The target was Rare lipoprotein A: MGLPVSGLASTYSDFFINKMTASGDIYTHAGFTAALLPRERWREVPLGTKLKLTYQGRSVIVKVNDRGAGDGSMARVLDLSRAAYASLTGIPLSAITDKTAGIINLQSIVIVPPNSALGPVSK

The starting antibody Fv, numbered sequentially along each chain, was: VH: QVQLVQSGAEVKKPGASVKVSCKASGYTFTDYQMNWMRQAPGQGLEWMGWIIIREEYIKYADKFQGRVTFTLDTSISTAYMELSRLRSDDTAVYYCAREDNDLKALDYWGQGTLVTVSS VL: DVVMTQSPLSLPVTLGQPASISCRSSQSLLVNDGSMLLHWYLQKPGQSPQLLIYKASNRFSGVPDRFSGSGSGTDFTLKISRVEAEDVGVYYCMQDFPSLYTFGQGTKLEIK

The predicted pose of the binder on its target:
Amino acid sequence: MGLPVSGLASTYSDFFINKMTASGDIYTHAGFTAALLPRERWREVPLGTKLKLTYQGRSVIVKVNDRGAGDGSMARVLDLSRAAYASLTGIPLSAITDKTAGIINLQSIVIVPPNSALGPVSK
Amino acid sequence: QVQLVQSGAEVKKPGASVKVSCKASGYTFTDYQMNWMRQAPGQGLEWMGWIIIREEYIKYADKFQGRVTFTLDTSISTAYMELSRLRSDDTAVYYCAREDNDLKALDYWGQGTLVTVSS
Amino acid sequence: DVVMTQSPLSLPVTLGQPASISCRSSQSLLVNDGSMLLHWYLQKPGQSPQLLIYKASNRFSGVPDRFSGSGSGTDFTLKISRVEAEDVGVYYCMQDFPSLYTFGQGTKLEIK
């Protein structure tokens, strides 16, 4: 059961700053991380897995370090760190707020090797 | 100025459900999170879960998973907690409390709602 | 879950004397900026809990300076320098570092 090749993503709110993620990491907006939301088919993707994400011609490599915190019904596949969201949208990190952040539809989600460098991908 | 006003006391029979409201005023409701706690007579505080209001993103304490539901009506700045399949050991005062992103603490609490479950 | 353990559970104090309440967590509550996600609440008789101290050592607005908090990642202390009659009630520590929050058992402070 593999990851979907695309899907909806949002970004972490200020609520999560300094909260512990599922992997035991402390969340910061500046990291390149993601939560893979809790669906039965996603449980086989281990924490620590690196993903290359593509949106509108931009790509970023993130580490999956969390499983979404909510228990409600969600259509999203990922929650992105603020820095990963900023990199994909081209919006400066400092300009993104909880009120202005929107959902984006990722065009590509690909598992990459564990030694891949986190962060924006030059092309 | 920040105020959380909860609905009044309830008496319920085992097997019923209860829905407690928490109406917020004096601040922008969607900028904060809401937490629910309860306190059985003579006992300590017990956390039931939180909701991030803007995103309607919810976490329930494991003990209540499957019996508790948090909902919102943002047009009237009100949060709701519904607990189903009530038992006598659900008799408690139920509290809502606001969580501030910067303090990371429960800075303002509702007055509490007594729910009594008896046959 | 993170277990929060308070001691003592009952604390009789003479008016005007100091009081000290201990709270221990089963894991470190220290975060990257040096703060600790441990908070103290007071529930006076017949009232809702009220926030006293947030992030281990910061007094909430309106809390008298006779209240102070300290901590070392897993061991936390609330001190009252001189107990007044209005300080009677149950004191709770609480952690909110992981997404599952927990309270200590409470410490009942009484005037003897």

Every structure and every change in binding described here was predicted by computation, and none was measured.

We begin in CDR-L1 with VL V31->T, where the valine had rested against the target's N18. Predicted binding became much stronger, and the replacement was carried forward. Threonine still lay against N18, and its hydroxyl may have suited that polar neighbour. Contacts also shifted far away: VH I58 gained a backbone hydrogen bond with target A69, for example, while VH D31 lost its salt bridge to target K99. The local chemistry was probably only part of the story.

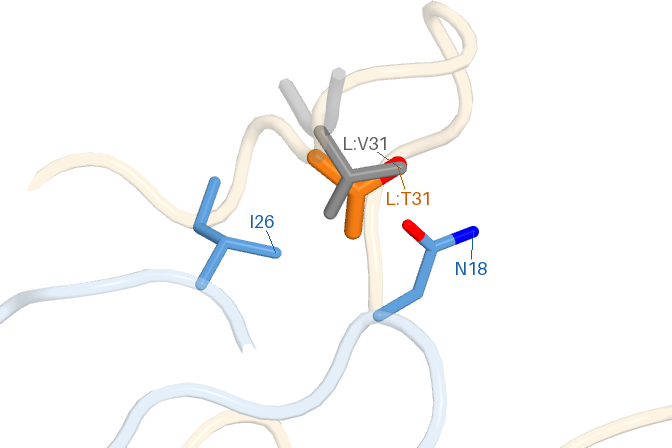
VL V31->T is shown with the old side chain in gray, the new one in orange, and target N18 and I26 in blue. Only one of the repeated predictions is pictured each time, with dashes for its possible hydrogen bonds; the text counts only contacts that most of the models share.

Next door, VL N32->L replaced an asparagine that sat against target I26. Compared with the best design so far, this variant was predicted to bind much more weakly. Leucine only grazed target T28, and the antibody shifted its pose, with VH W50 leaving target F16 and A69. A greasier side chain apparently could not reproduce the asparagine's fit.

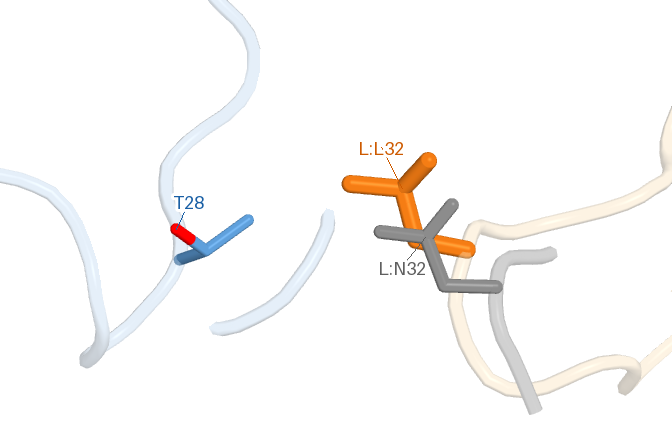
VL N32->L is shown near target T28, with the old binder superimposed on the new pose.

In CDR-L3, VL F97->E replaced a phenylalanine that lay across target K19, M20 and I26 and shared a backbone hydrogen bond with M20. The result was far weaker predicted binding. No reliable pose emerged, so we cannot read off new contacts, but a carboxylate was probably a poor partner for the nonpolar M20 and I26.

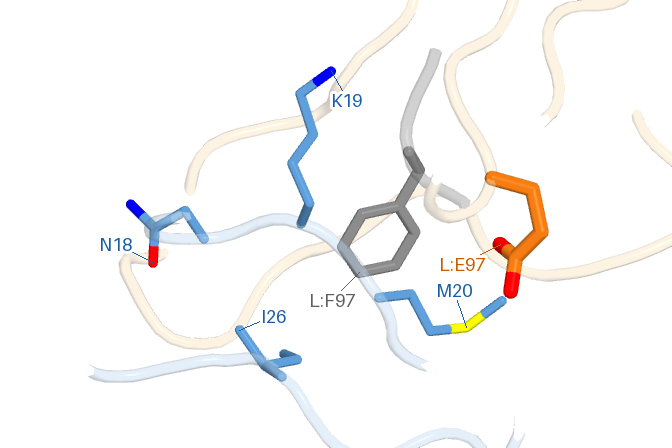
VL F97->E is overlaid on the earlier pose, beside target N18, K19, M20 and I26.

Over in CDR-H3, VH K104->Q changed a lysine that donated hydrogen bonds to the target backbone at F15 and I17. Predicted binding weakened sharply, and the complex could not be modelled with confidence. Glutamine can donate hydrogen bonds too, which suggests that lysine's charge or reach mattered to those carbonyls.

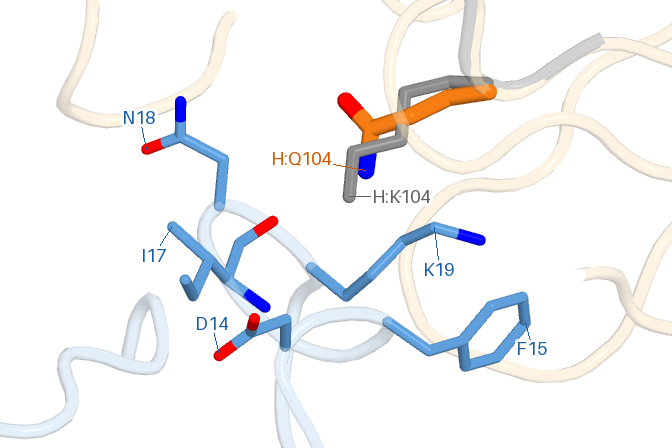
VH K104->Q is placed on the earlier pose, among target D14, F15, I17, N18 and K19.

Now consider VH Y57->A in CDR-H2. The tyrosine hydrogen-bonded to target S10 and D79 and leaned on F16, A69, R76 and D79. Predicted binding stayed about the same, and the replacement was not kept. Alanine merely brushed target A69, so the tyrosine's many contacts seem to have brought little net benefit.

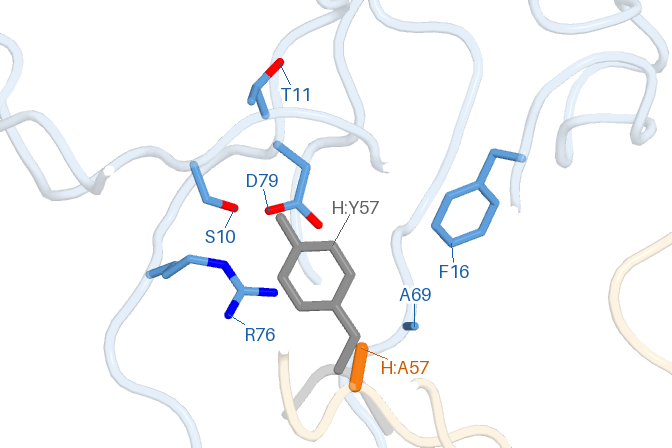
VH Y57->A is shown with target S10, F16, A69, R76 and D79.

The same tyrosine, with the same partners, was the subject of VH Y57->R. This time predicted binding was stronger, and the variant became the best design so far. Arginine preserved the hydrogen bond to target S10 and the packing against F16 and A69, and formed a salt bridge with D79. That pairing, open to neither tyrosine nor alanine, plausibly outweighed the nearby positive charge of target R76.

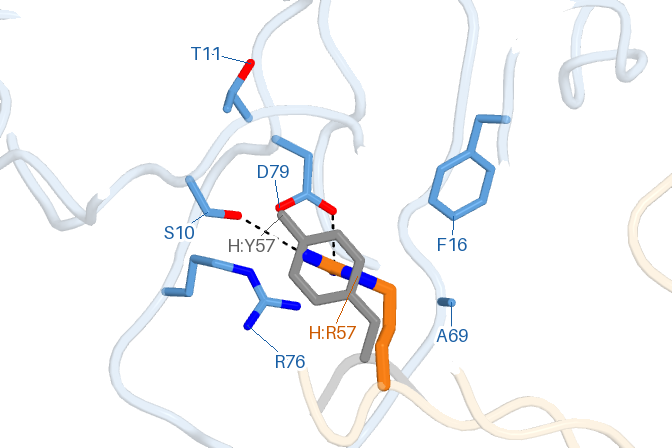
VH Y57->R is shown among target S10, F16, A69, R76 and D79.

One position along came VH I58->Y, where isoleucine had made only glancing contact with target A69 and G70. Binding was predicted to be stronger, so the tyrosine was retained. It settled against target G70 and D71, with a hydrogen bond between its backbone and that of G70. VH R57 also engaged those two residues while letting go of target F16. A closer fit along this target loop was the likely benefit.

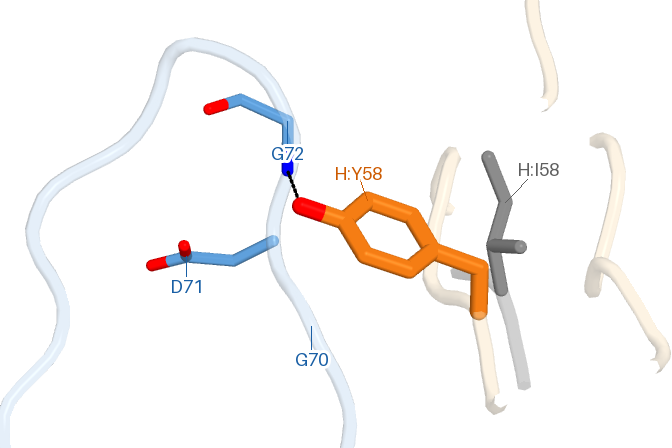
VH I58->Y is shown alongside target G70, D71 and G72.

Back in CDR-L1, VL N32->P revisited the asparagine beside target I26. Predicted binding came out far weaker than for the best design so far. Proline still touched I26, so the contacts do not explain the loss. Its rigid ring, or its lack of a backbone NH, may have strained the antibody loop.

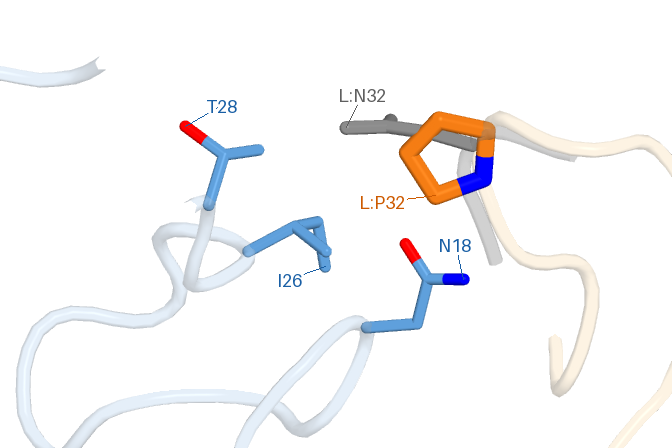
VL N32->P is shown near target N18, I26 and T28.

The next trial, VH E99->V, concerned a CDR-H3 glutamate that pressed against target F15 and formed a salt bridge with K19. With valine, modelled binding was much weaker. There was no trustworthy pose to inspect, but losing the negative charge opposite K19 was a likely cause.

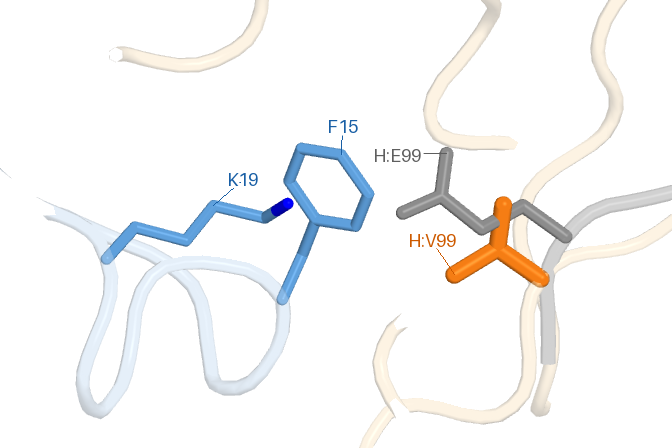
VH E99->V is shown with target F15 and K19.

What about VH E99->L, which offered target F15 and K19 a longer nonpolar side chain in place of that glutamate? It too gave much weaker predicted binding and left the pose uncertain. Since neither hydrophobic residue could stand in, the carboxylate probably mattered more than the packing.

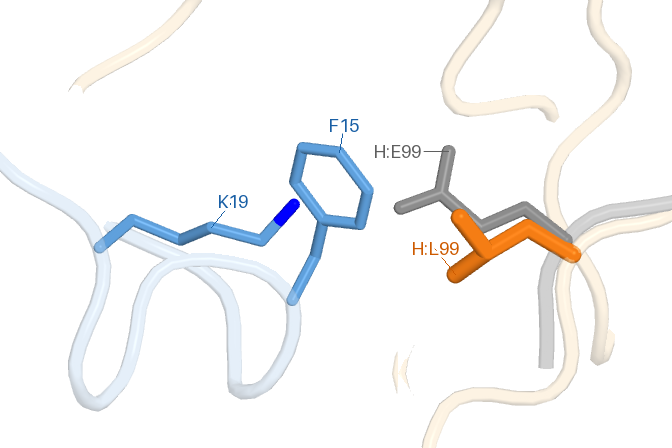
VH E99->L is superimposed on the earlier pose, next to target F15 and K19.

VL L37->T altered a CDR-L1 leucine that only skimmed target N18 and K19. Predicted binding was far weaker. Threonine made no consistent contact with the target, and the distant VH R57 lost its hydrogen bond to target G70. The leucine's faint contacts hardly explain so large an effect, and it may instead have supported the surrounding antibody loops.

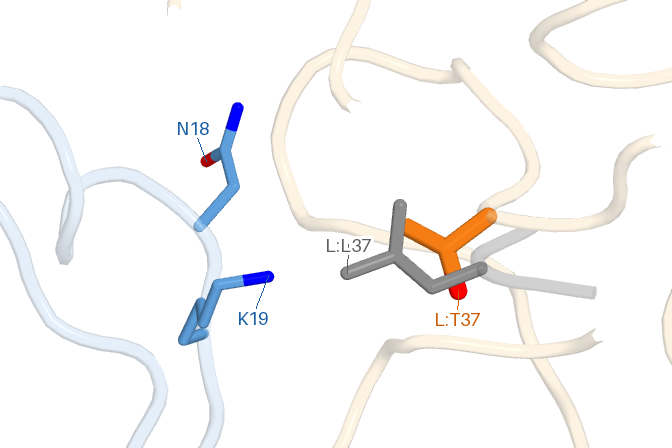
VL L37->T is shown near target N18 and K19.

In CDR-H2, VH E55->I removed a negative charge that sat close to another, on target D98. The prediction was weaker binding. Isoleucine scarcely reached target S13 and D98, and VH R57 lost its hydrogen bonds to the target backbone at A69 and G70. Any relief from repulsion was perhaps outweighed by unsettling that arginine.

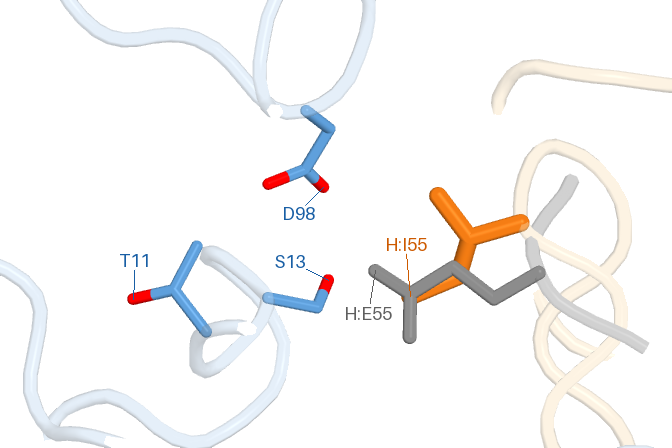
VH E55->I is shown with target T11, S13 and D98.

Then came VL Y101->D, at a CDR-L3 tyrosine that hydrogen-bonded to target K19. Computed binding became much weaker. Aspartate found no stable contact with the target, and VL D96 lost its backbone hydrogen bond to K19 as well. The charge was complementary to lysine, but the side chain was presumably too short to deliver it.

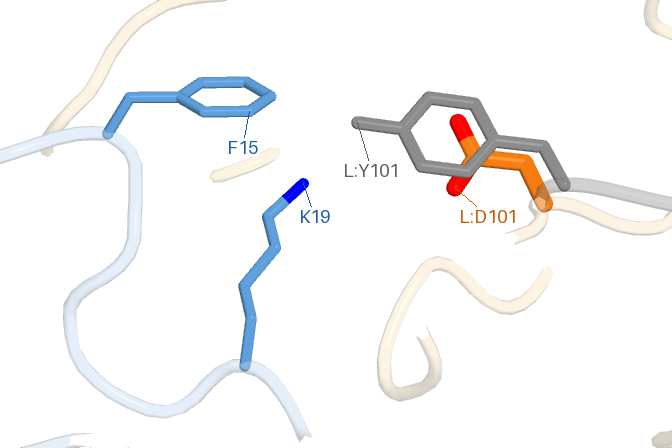
VL Y101->D is shown with target F15 and K19.

With VL N32->D, the asparagine against target I26 gave way to a charged residue of nearly the same shape. Predicted binding weakened, though less than with leucine or proline. Aspartate kept the I26 contact, while VH R57 lost its hold on target G70 and D71. Together, the trials here suggest that both asparagine's shape and its neutral amide counted.

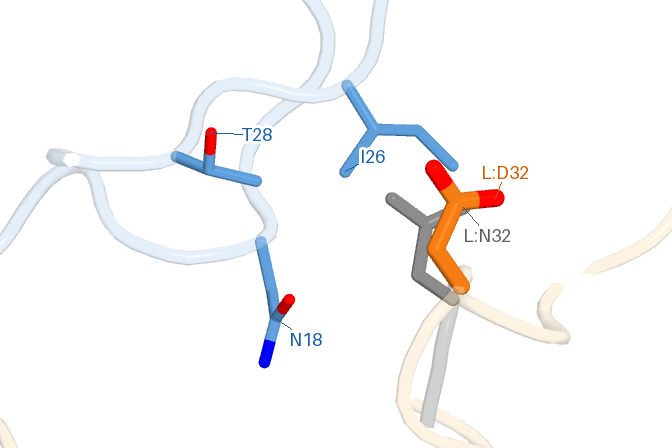
VL N32->D is shown beside target N18, I26 and T28.

VL F97->L returned to the phenylalanine covering target K19, M20 and I26. Predicted binding was essentially unchanged, and phenylalanine stayed. Leucine kept the contacts with K19 and M20, including the backbone hydrogen bond, although it missed I26 and VL P98 slipped off M20. Set beside the glutamate trial, this suggests that nonpolar bulk mattered more than an aromatic ring.

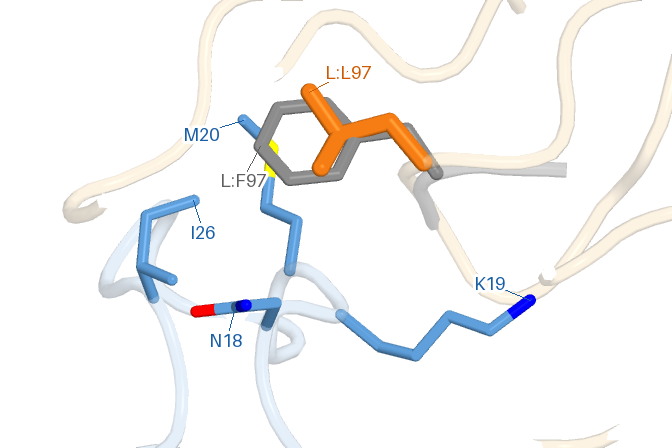
VL F97->L is shown against target N18, K19, M20 and I26.

The neighbouring replacement, VL P98->L, exchanged a proline that rested on target M20. It made no real difference to predicted binding and was not carried forward. Leucine lay against M20 too, so either nonpolar residue seemed adequate.

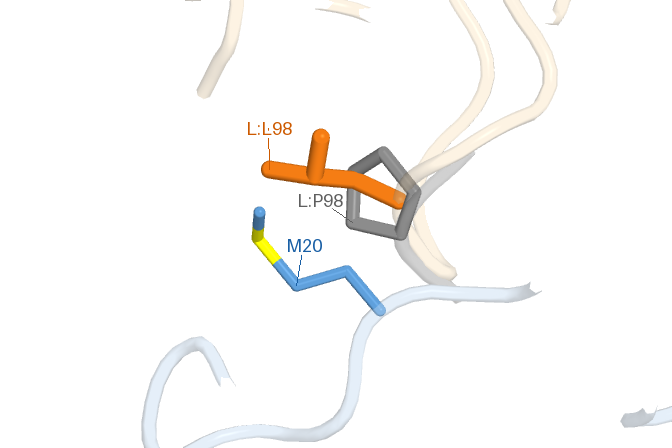
VL P98->L is shown next to target M20.

In CDR-H1, VH Q33->V replaced a glutamine that lay against target F15. This variant had weaker predicted binding than the best design so far. Valine still met F15, so the contacts offer no clear explanation, although glutamine's length or amide may have helped to organise the site around that ring.

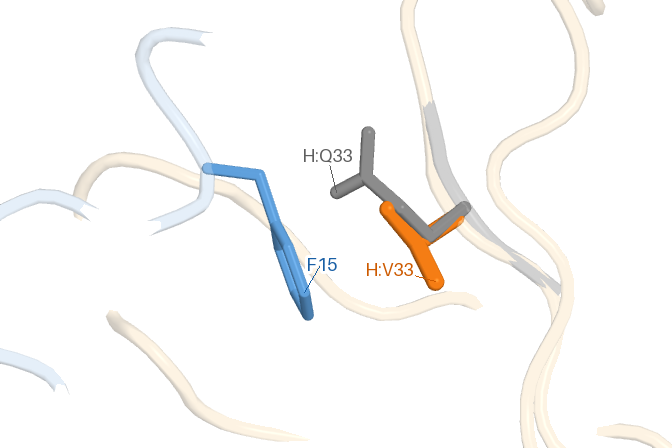
VH Q33->V is shown beside target F15.

The best design overall therefore combined VH Y57->R/I58->Y with VL V31->T. It had a confidently modelled interface and was predicted to bind much more strongly than the starting design.

Its sequence was: VH: QVQLVQSGAEVKKPGASVKVSCKASGYTFTDYQMNWMRQAPGQGLEWMGWIIIREERYKYADKFQGRVTFTLDTSISTAYMELSRLRSDDTAVYYCAREDNDLKALDYWGQGTLVTVSS VL: DVVMTQSPLSLPVTLGQPASISCRSSQSLLTNDGSMLLHWYLQKPGQSPQLLIYKASNRFSGVPDRFSGSGSGTDFTLKISRVEAEDVGVYYCMQDFPSLYTFGQGTKLEIK

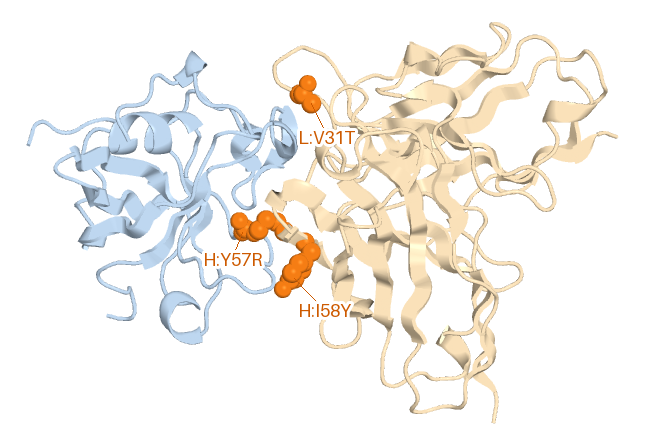
The whole final complex is shown with the target in pale blue, the binder in pale orange, and the side chains that differ from the start as orange spheres.

So what did this target want from a binder? Along its stretch from F15 to K19, the predictions favored polar partners with enough reach: glutamate at VH 99 and tyrosine at VL 101 for K19, and lysine at VH 104 for the backbone. Glutamine was preferred to valine at VH 33, where it joined VH W50 and I52 around target F15. The target's M20 patch suited nonpolar residues, either phenylalanine or leucine at VL 97 and either proline or leucine at VL 98.

Near target N18 and I26, the predictions favored small, neutral, polar side chains, namely threonine at VL 31 and asparagine at VL 32, with leucine retained at VL 37. In CDR-H2, they favored arginine at VH 57 to pair with target D79, and tyrosine at VH 58 to lie along target G70 and D71. They argued against removing the charges at VH 99 and 104, putting an acid at VL 97 or 101, and assuming that a faint contact like that of VL L37, or an apparent repulsion like that of VH E55, made a residue safe to replace.